Nanobody against the BetR domain-containing protein from Micrococcales: design notes

The target was a BetR domain-containing protein from Micrococcales, and the sequence used may be only one domain of it. The binder was a nanobody, a single antibody domain that contacts its target mainly through three loops, CDR1, CDR2 and CDR3. Residues in both chains were numbered sequentially from the first residue shown, so the numbers do not follow an antibody numbering scheme.

Target sequence: MDKNRVTKQIARRVSSAIADRGFDVQSVAQAADITTPDLTDRLQGRVEFEVDVLVRVGGFMRFPVTRFMEVAA

Starting nanobody: QVQLVESGGGLVRTGGSLRLSCAASGSTSVLTSMKWYRQAPGLQREWIATIRGGGRVDYASSVEGRFTGSRENEETVYLYLNNLEPEDTAVYYCEVRDLLTSQSYWGQGTQVTVSS

Predicted starting complex, target first:
Amino acid sequence: MDKNRVTKQIARRVSSAIADRGFDVQSVAQAADITTPDLTDRLQGRVEFEVDVLVRVGGFMRFPVTRFMEVAA
Amino acid sequence: QVQLVESGGGLVRTGGSLRLSCAASGSTSVLTSMKWYRQAPGLQREWIATIRGGGRVDYASSVEGRFTGSRENEETVYLYLNNLEPEDTAVYYCEVRDLLTSQSYWGQGTQVTVSS
Repeated sequence: MDKNRVTKQIARRVSSAIADRGFDVQSVAQAADITTPDLTDRLQGRVEFEVDVLVRVGGFMRFPVTRFMEVAA
Repeated sequence: QVQLVESGGGLVRTGGSLRLSCAASGSTSVLTSMKWYRQAPGLQREWIATIRGGGRVDYASSVEGRFTGSRENEETVYLYLNNLEPEDTAVYYCEVRDLLTSQSYWGQGTQVTVSS
């Protein structure tokens, strides 16, 4: 099953975007209205990102949410 | 704490090909884009490719079209070196940054030697 793989792929895309755009995890968590430990669990692939969290993260970073959700071929 | 291991280097003739790999380990780390560098004797370390979390790869102009990067999974990437020339002789390194600590980690490097 690919649920764990998809969860980890999304997490990797979000973490790369945070780094590439020069944000820090604390600021992104605040913008997403979740705690830093909660964001970290999602970035590690332990918990799925909810869509509303992805929208807030993408909006904060000006990164298209659709890029987080693209399935690699 | 992150550990990186490069492998796949060796001795090849001009025109030959190699596949390098870089595997990261570190269970608590949030790893970002994985980058490839090389350093020939007496020269500065040169960036050659960035393999992003979604698998997109950016290349230095010096290797574009000959080298291909790919991501196997969140911890392992490859660099395919094609049409190798003696000028590609170098130690090839991978680098990754832990997003939580901002610490950069480097592997020990893998030697690529291209003979004429």

Every structure and outcome described here was computed by a structure prediction model; none has been tested in the laboratory.

The starting nanobody sat on a mostly helical face of the target, around Arg12 to Asp20, with further contacts at Val25, Gln26, Thr40, Leu43 and Gln44 and a short loop at Gly22 to Asp24. In CDR3, binder Leu99 filled a greasy patch made by target Ser15, Ile18, Ala19 and Val25, while Leu100 rested on Thr40. In CDR2, Arg52 formed a salt bridge with target Asp20, and the backbone of Gly53 hydrogen-bonded to Ser16. In CDR1, Val30 lay against Leu43 and Gln44, Thr32 touched Ala19, and the backbones of Thr28 and Leu31 hydrogen-bonded to Gln44 and Ser15. From the framework, Glu74 reached Lys8 and Arg12, but Arg71 sat close to Arg12, two positive charges side by side. This design was the first reference. Each candidate below was built on the reference of the moment and compared with it.

The first candidate carried three mutations, Ser29Gly and Ser33Met in CDR1 and Gly54Met in CDR2. Together they were predicted to stabilize the complex, and the candidate became the reference. Ser33 had only grazed target Ser16 and Asp20, whereas Met33 lay against Ala19 and Asp20. Gly54, with no side chain, had made slight contact with Arg13; Met54 covered Arg12 and Arg13. Position 29 had no steady contact in either design. The backbone hydrogen bonds of Leu31 and Gly53 were lost, so the added side-chain contact probably outweighed them, though the three mutations were not separated.

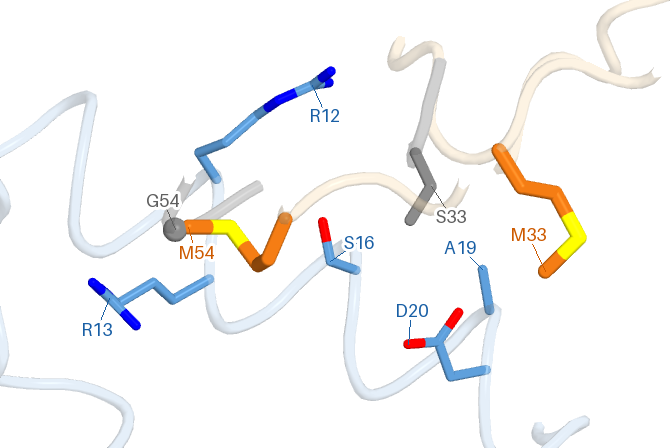
Close-up of Ser33Met and Gly54Met near target Arg12, Arg13, Ser16, Ala19 and Asp20, with the old side chains in gray, the new ones in orange and the target's residues in blue. Here and below, any dashes link polar atoms that lie close in one sampled model; the text follows the consensus of the predictions, so the two can differ.

The next candidate had one mutation, Met54Gly, which returned that CDR2 position to glycine. It was predicted to bind far worse, and the reference stayed. Met54 had been lying across target Arg12 and Arg13, and Gly54 kept only faint contact there. The backbone of Gly53 gained a hydrogen bond to Arg12, but Thr32 lost its contacts with Ser15 and Ala19, and Leu100 its contact with Gln44. The likely reason is the loss of the long side chain's contact surface.

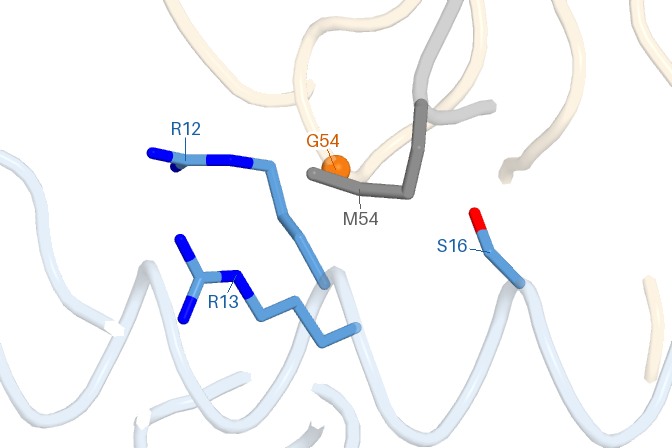
Close-up of Met54Gly near target Arg12, Arg13 and Ser16.

Val30Thr in CDR1 and Leu100Thr in CDR3 were then tried together. Predicted affinity fell, and the reference was kept. Thr30 still touched target Leu43 and also met Gln44, while Thr100 held on to Thr40 but let go of Gln44. Elsewhere, the salt bridge from Arg52 to Asp20 and the backbone hydrogen bond from Thr28 to Gln44 both disappeared. Losing that charge pair may explain much of the drop, but the pair of mutations leaves open which one was responsible.

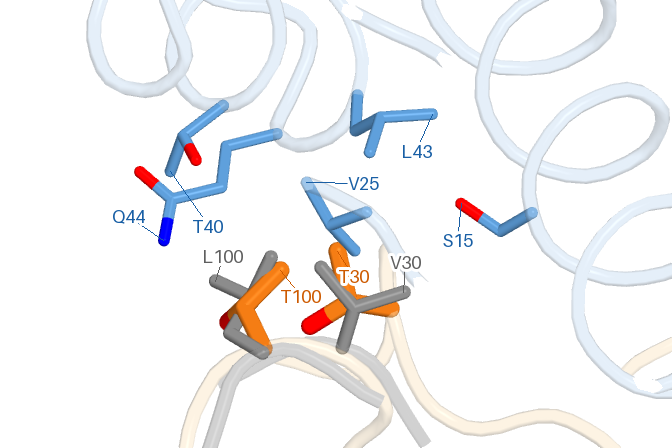
Close-up of Val30Thr and Leu100Thr near target Ser15, Val25, Thr40, Leu43 and Gln44.

Another candidate combined Val30Thr with two CDR2 mutations, Arg52Lys and Met54Gly. The modelled interface deteriorated severely, so the reference did not change. In the reference, Val30 met target Leu43, Arg52 paired with Asp20, and Met54 covered Arg12 and Arg13. The model could not place this candidate reliably, so its new contacts cannot be described. Met54Gly had already been costly by itself and could account for the result; what the other two added is unknown.

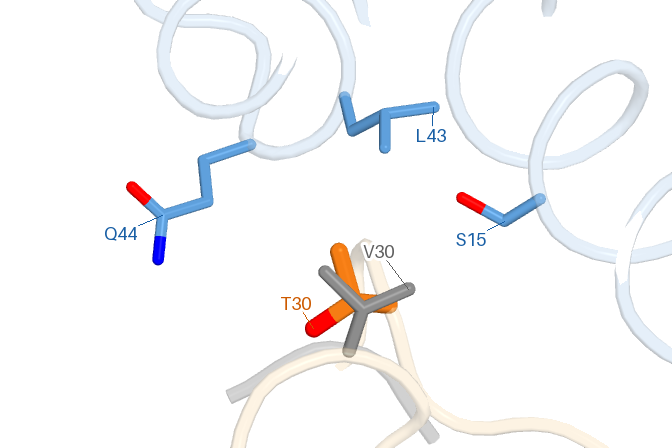
Close-up of Val30Thr near target Ser15, Leu43 and Gln44.

Val30Pro, Arg52Tyr and Leu100Tyr were introduced together, one in each CDR. This candidate was predicted to destabilize the complex strongly and was set aside. Before the change, Val30 touched target Leu43, Arg52 held Asp20 through opposite charges, and Leu100 lay on Thr40 and Gln44. Tyrosine at 52 has no positive charge to offer Asp20, which is a plausible part of the loss. No dependable placement was found, and the three mutations cannot be told apart.

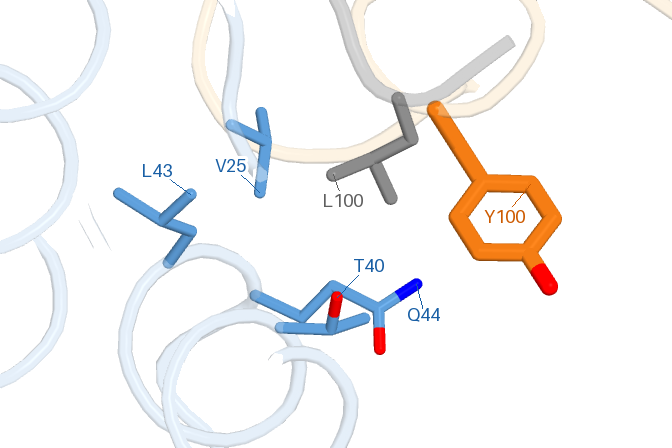
Close-up of Leu100Tyr laid onto the earlier design's pose, near target Val25, Thr40, Leu43 and Gln44.

The following candidate joined Val30Thr, Arg52Asp and Leu99Val. Predicted affinity decreased greatly, leaving the reference in place. Arg52 had been paired with target Asp20, and Leu99 had filled the patch formed by Ser15, Ile18, Ala19 and Val25. Aspartate at 52 would set a negative charge against another negative charge, probably a serious fault, and valine is smaller than leucine. With no trustworthy pose for the candidate, the share of each mutation remained unresolved.

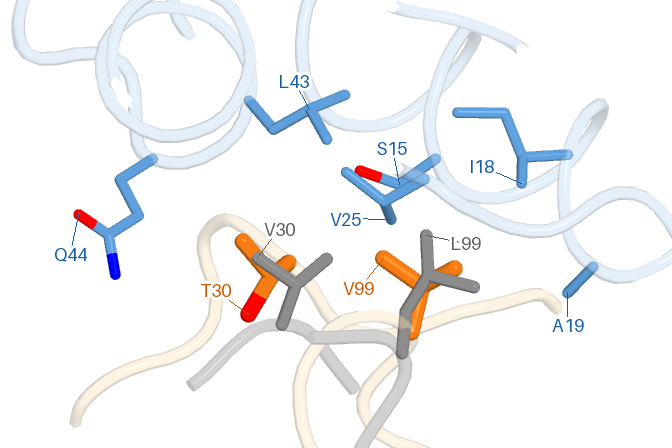
Close-up of Val30Thr and Leu99Val near target Ser15, Ile18, Ala19, Val25, Leu43 and Gln44.

Leu31Gly in CDR1 came with Gly53Glu in CDR2. The candidate was predicted to bind far worse, and the reference held. Leu31 had no steady target contact in the reference, and Gly53 only brushed target Arg12 and Ser16. A glutamate near Arg12 might look attractive on charge alone, yet the model settled on no clear arrangement. The contacts do not say why, though a bulky side chain may not have fitted where glycine sat close to the target.

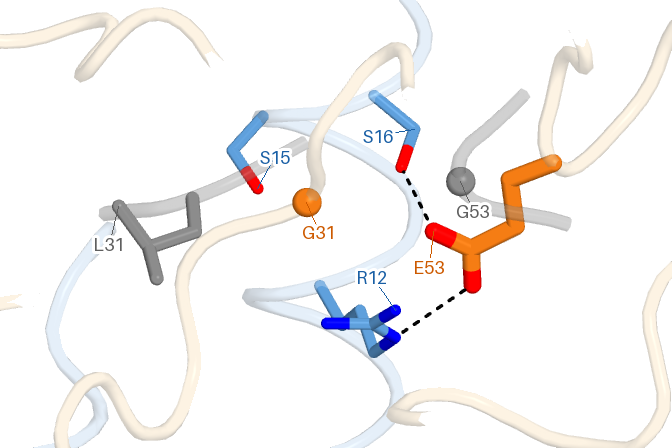
Close-up of Leu31Gly and Gly53Glu near target Arg12, Ser15 and Ser16.

Leu100Ser in CDR3 was tested alone. Predicted affinity was essentially unchanged, so the reference was not replaced. Leu100 had rested on target Thr40 and Gln44; the shorter, polar Ser100 made only passing contact with Val25 and Thr40, and Thr32 lost its contact with Ala19. Leu100 evidently contributed little in this model, perhaps because its neighbors there were largely polar and gave a greasy side chain little to gain.

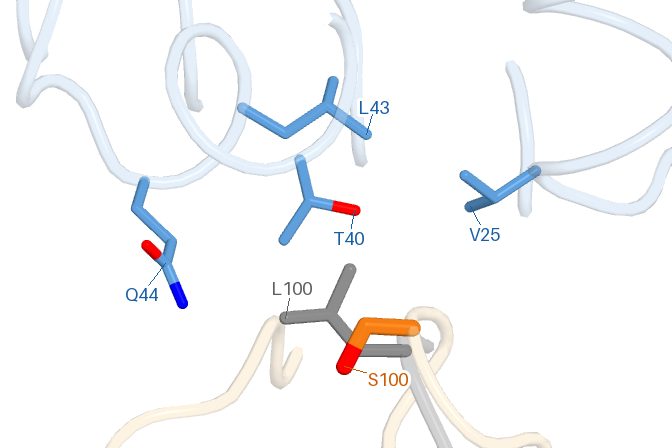
Close-up of Leu100Ser near target Val25, Thr40, Leu43 and Gln44.

Leu31Ala and Gly53Asp formed the next pair. The modelled interface deteriorated sharply, and the reference stayed as it was. Asp53 did form a salt bridge with target Arg12 and also touched Ser16, where Gly53 had made only light contact. Ala31, like Leu31, had no steady contact. Thr28 lost its backbone hydrogen bond to Gln44, and Thr32 no longer met Ala19. One new charge pair apparently did not repay the disturbance elsewhere, though the two mutations were not separated.

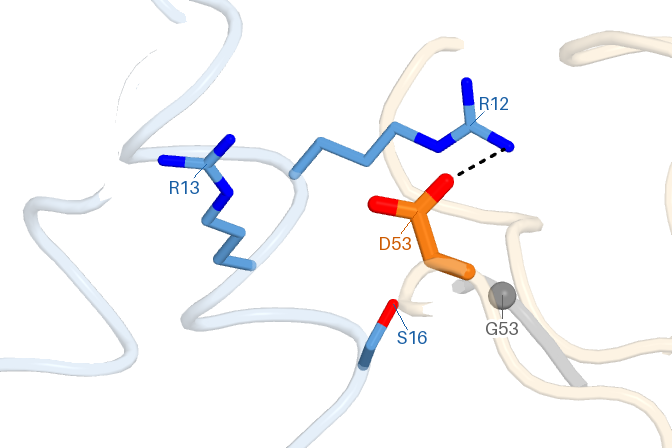
Close-up of Gly53Asp near target Arg12, Arg13 and Ser16.

A single CDR1 mutation, Thr32Asn, came next. It was predicted to stabilize the complex by a large margin, and this candidate became the reference. Thr32 had touched target Ser15 and Ala19 without a hydrogen bond. Asn32 hydrogen-bonded to both Ser15 and Ser16 while still lying against Ala19. Asparagine's amide can both donate and accept hydrogen bonds, which probably suited this pair of serines. Arg97 also gained a hydrogen bond to the backbone of target Phe23, and Gly29 a backbone hydrogen bond to Gln44, while Leu100 lost its contacts with Thr40 and Gln44.

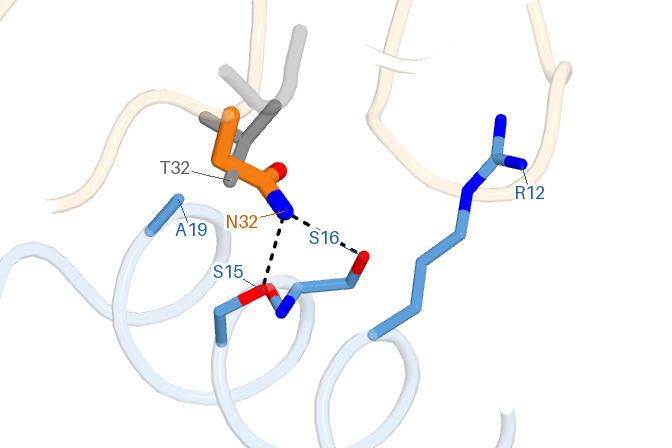
Close-up of Thr32Asn near target Arg12, Ser15, Ser16 and Ala19.

Asn32Asp, Gly53Phe and Leu99Lys were then combined. Predicted affinity fell steeply, and the reference was retained. Asn32 had been bonded to target Ser15 and Ser16, the backbone of Gly53 to Arg12, and Leu99 had filled the pocket of Ser15, Ile18 and Ala19. Lysine would bring a charge into that mostly greasy patch, a likely source of trouble. The candidate had no reliable pose, and the blame cannot be divided among the three.

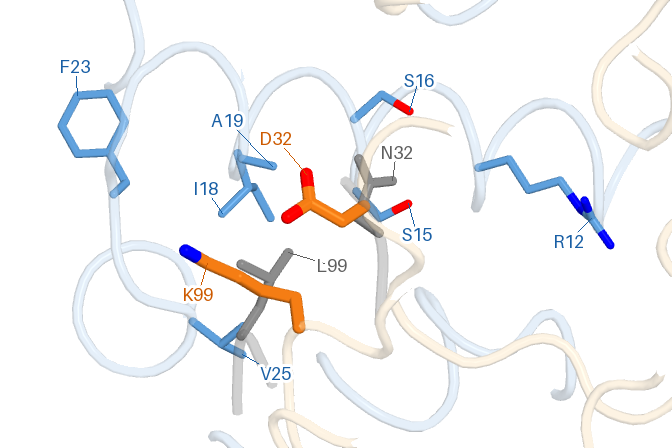
Close-up of Asn32Asp and Leu99Lys near target Arg12, Ser15, Ser16, Ile18, Ala19, Phe23 and Val25.

The candidate with Asn32Thr and Arg52Lys changed CDR1 and CDR2 together. It was predicted to bind far worse and did not displace the reference. Thr32 still touched target Ser15, Ser16 and Ala19 but lost the hydrogen bonds of Asn32. Lys52 kept its positive charge and lay against Asp20, yet the salt bridge was gone. Leu100 regained contact with Thr40 and Gln44, without rescuing the result. Losing the asparagine's hydrogen bonds probably mattered; the cost of lysine was not isolated.

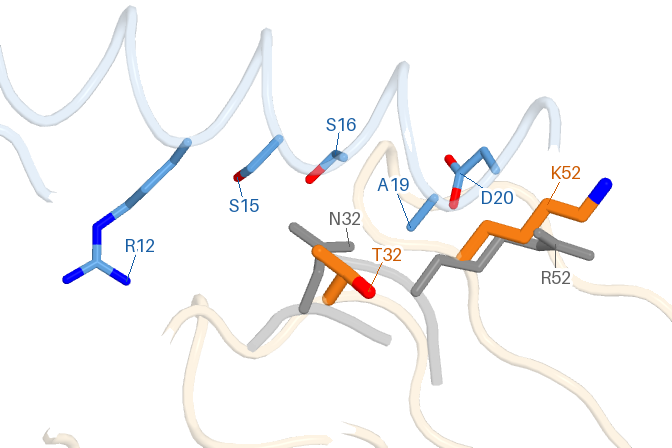
Close-up of Asn32Thr and Arg52Lys near target Arg12, Ser15, Ser16, Ala19 and Asp20.

Met54Gly was tried again, now in the presence of Asn32. The mutation was predicted to destabilize the complex strongly, and the reference was unchanged. Met54 had covered target Arg12, Arg13 and Ser16. Gly54 offered a backbone hydrogen bond to Ser16 instead, while Asn32 lost contact with Ala19 and Met33 with Asp20. As before, the missing side-chain surface is the likeliest explanation, and one backbone hydrogen bond did not make up for it.

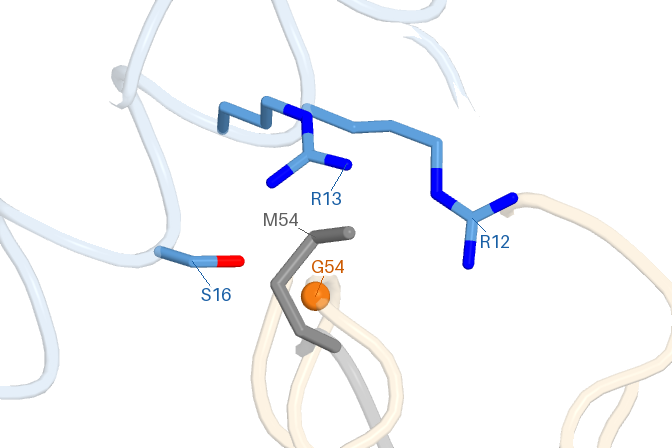
Close-up of Met54Gly, with Asn32 present, near target Arg12, Arg13 and Ser16.

Two CDR3 mutations, Leu100Ser and Gln103Glu, were made together. The modelled interface improved, and the candidate became the reference. Ser100 touched target Val25, just as Leu100 had, and position 103 had no steady contact before or after. The backbone of Leu31 gained a hydrogen bond to Arg12, while Val30 lost its contact with Val25. These changes do not clearly explain the gain. Leu100Ser alone had made no difference in an earlier background, but that does not prove that Gln103Glu was responsible.

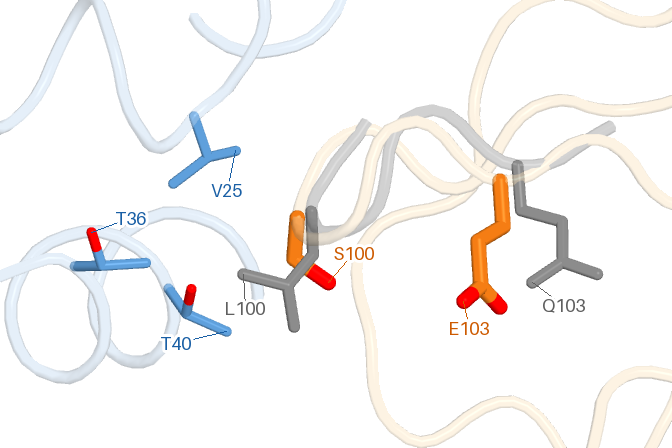
Close-up of Leu100Ser and Gln103Glu near target Val25, Thr36 and Thr40.

Gly53Asp was next joined by Arg97Gly and Ser102Asp in CDR3. Predicted affinity dropped heavily, and the reference stood. Arg97 had hydrogen-bonded to the backbone of target Phe23, and Ser102 to Asp24. Glycine at 97 has no side chain to make that bond, and aspartate at 102 would face Asp24 with like charge, so both are plausible faults. The model gave no firm placement, and the effects remained entangled.

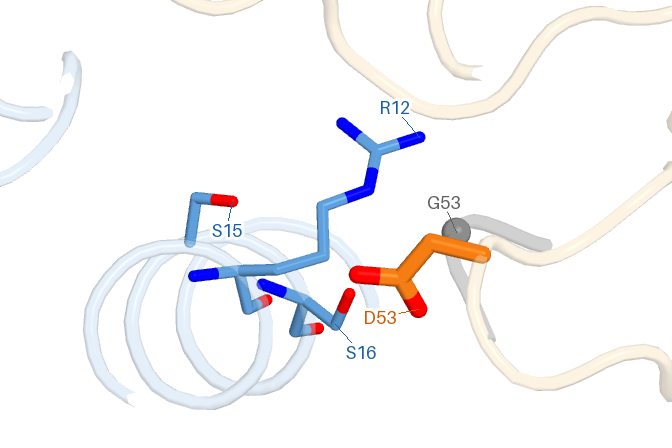
Close-up of Gly53Asp laid onto the earlier design's pose, near target Arg12, Ser15 and Ser16.

Asn32Arg was examined as a single mutation. The candidate was predicted to bind far worse, so the reference remained. Asn32 had been hydrogen-bonded to target Ser15 and Ser16 and in contact with Ala19. Arginine is much longer and positively charged, and probably could not occupy the small space that asparagine filled. No convincing pose emerged to show where it went instead.

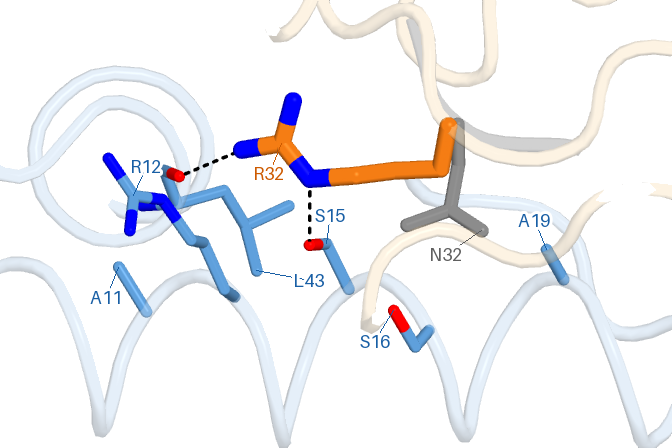
Close-up of Asn32Arg near target Ala11, Arg12, Ser15, Ser16, Ala19 and Leu43.

Met33Ile, also in CDR1, was made alone. Predicted affinity decreased, and the reference was kept. Met33 had reached both target Ala19 and Asp20, while Ile33 touched only Ala19. Isoleucine is greasy too, but its side chain is shorter and branched, which may be why the contact with Asp20 was lost.

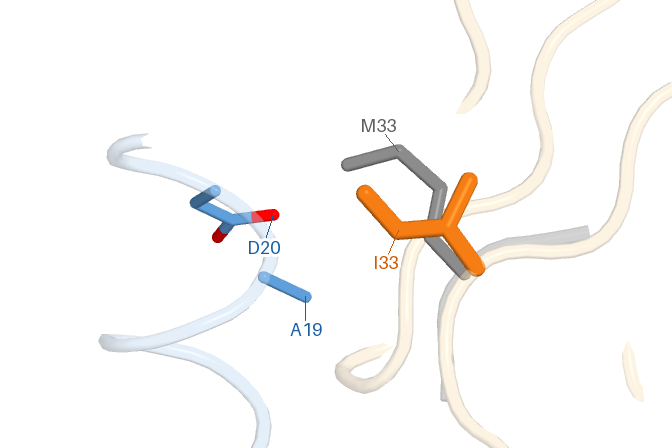
Close-up of Met33Ile near target Ala19 and Asp20.

The best design overall was therefore the candidate that introduced Leu100Ser and Gln103Glu. It differed from the starting nanobody by Ser29Gly, Thr32Asn, Ser33Met, Gly54Met, Leu100Ser and Gln103Glu, and was predicted to bind far better than that start.

Final nanobody: QVQLVESGGGLVRTGGSLRLSCAASGSTGVLNMMKWYRQAPGLQREWIATIRGMGRVDYASSVEGRFTGSRENEETVYLYLNNLEPEDTAVYYCEVRDLSTSESYWGQGTQVTVSS

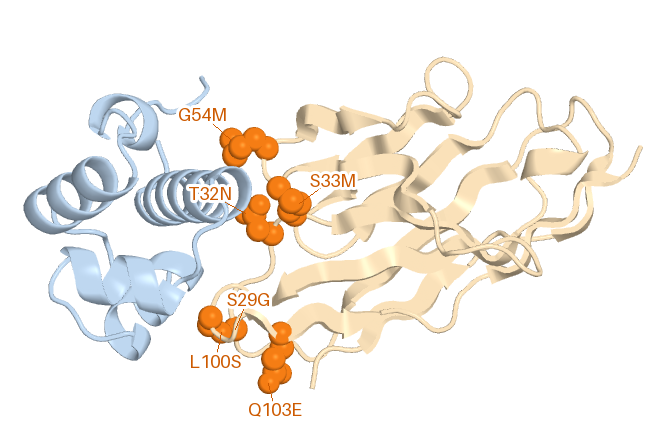
The whole final complex, with the target in pale blue, the binder in pale orange and the side chains that differ from the start shown as orange spheres.

For this target, the predictions favored a nanobody that met the Arg12 to Asp20 face with side chains matched closely to each spot. The best-supported lessons came from single mutations. Position 32 wanted a compact, uncharged side chain able to hydrogen-bond with target Ser15 and Ser16: asparagine did far better than threonine or arginine. Position 54 wanted methionine over Arg12 and Arg13, since glycine was costly in two backgrounds. Position 33 favored methionine over isoleucine, in keeping with its reach to Ala19 and Asp20.

Other lessons were less certain, because the mutations came in groups. Arg52 appeared worth keeping opposite Asp20, as every candidate that replaced it fared far worse, but always with other changes present. Leu99 suited the greasy patch around Ile18 and Ala19, and neither valine nor lysine appeared in a successful candidate. Gly53 was best left small: aspartate, glutamate and phenylalanine all appeared in poor candidates, even when aspartate paired with Arg12. Arg97 and Ser102 were reasonable to keep for their hydrogen bonds to Phe23 and Asp24. Position 100 tolerated serine, so a large greasy residue was not needed there, and the benefit seen with Gln103Glu remained unexplained. The predictions advised against negative charge near Asp20 or Asp24, and against trading close side-chain contact for a single new polar bond.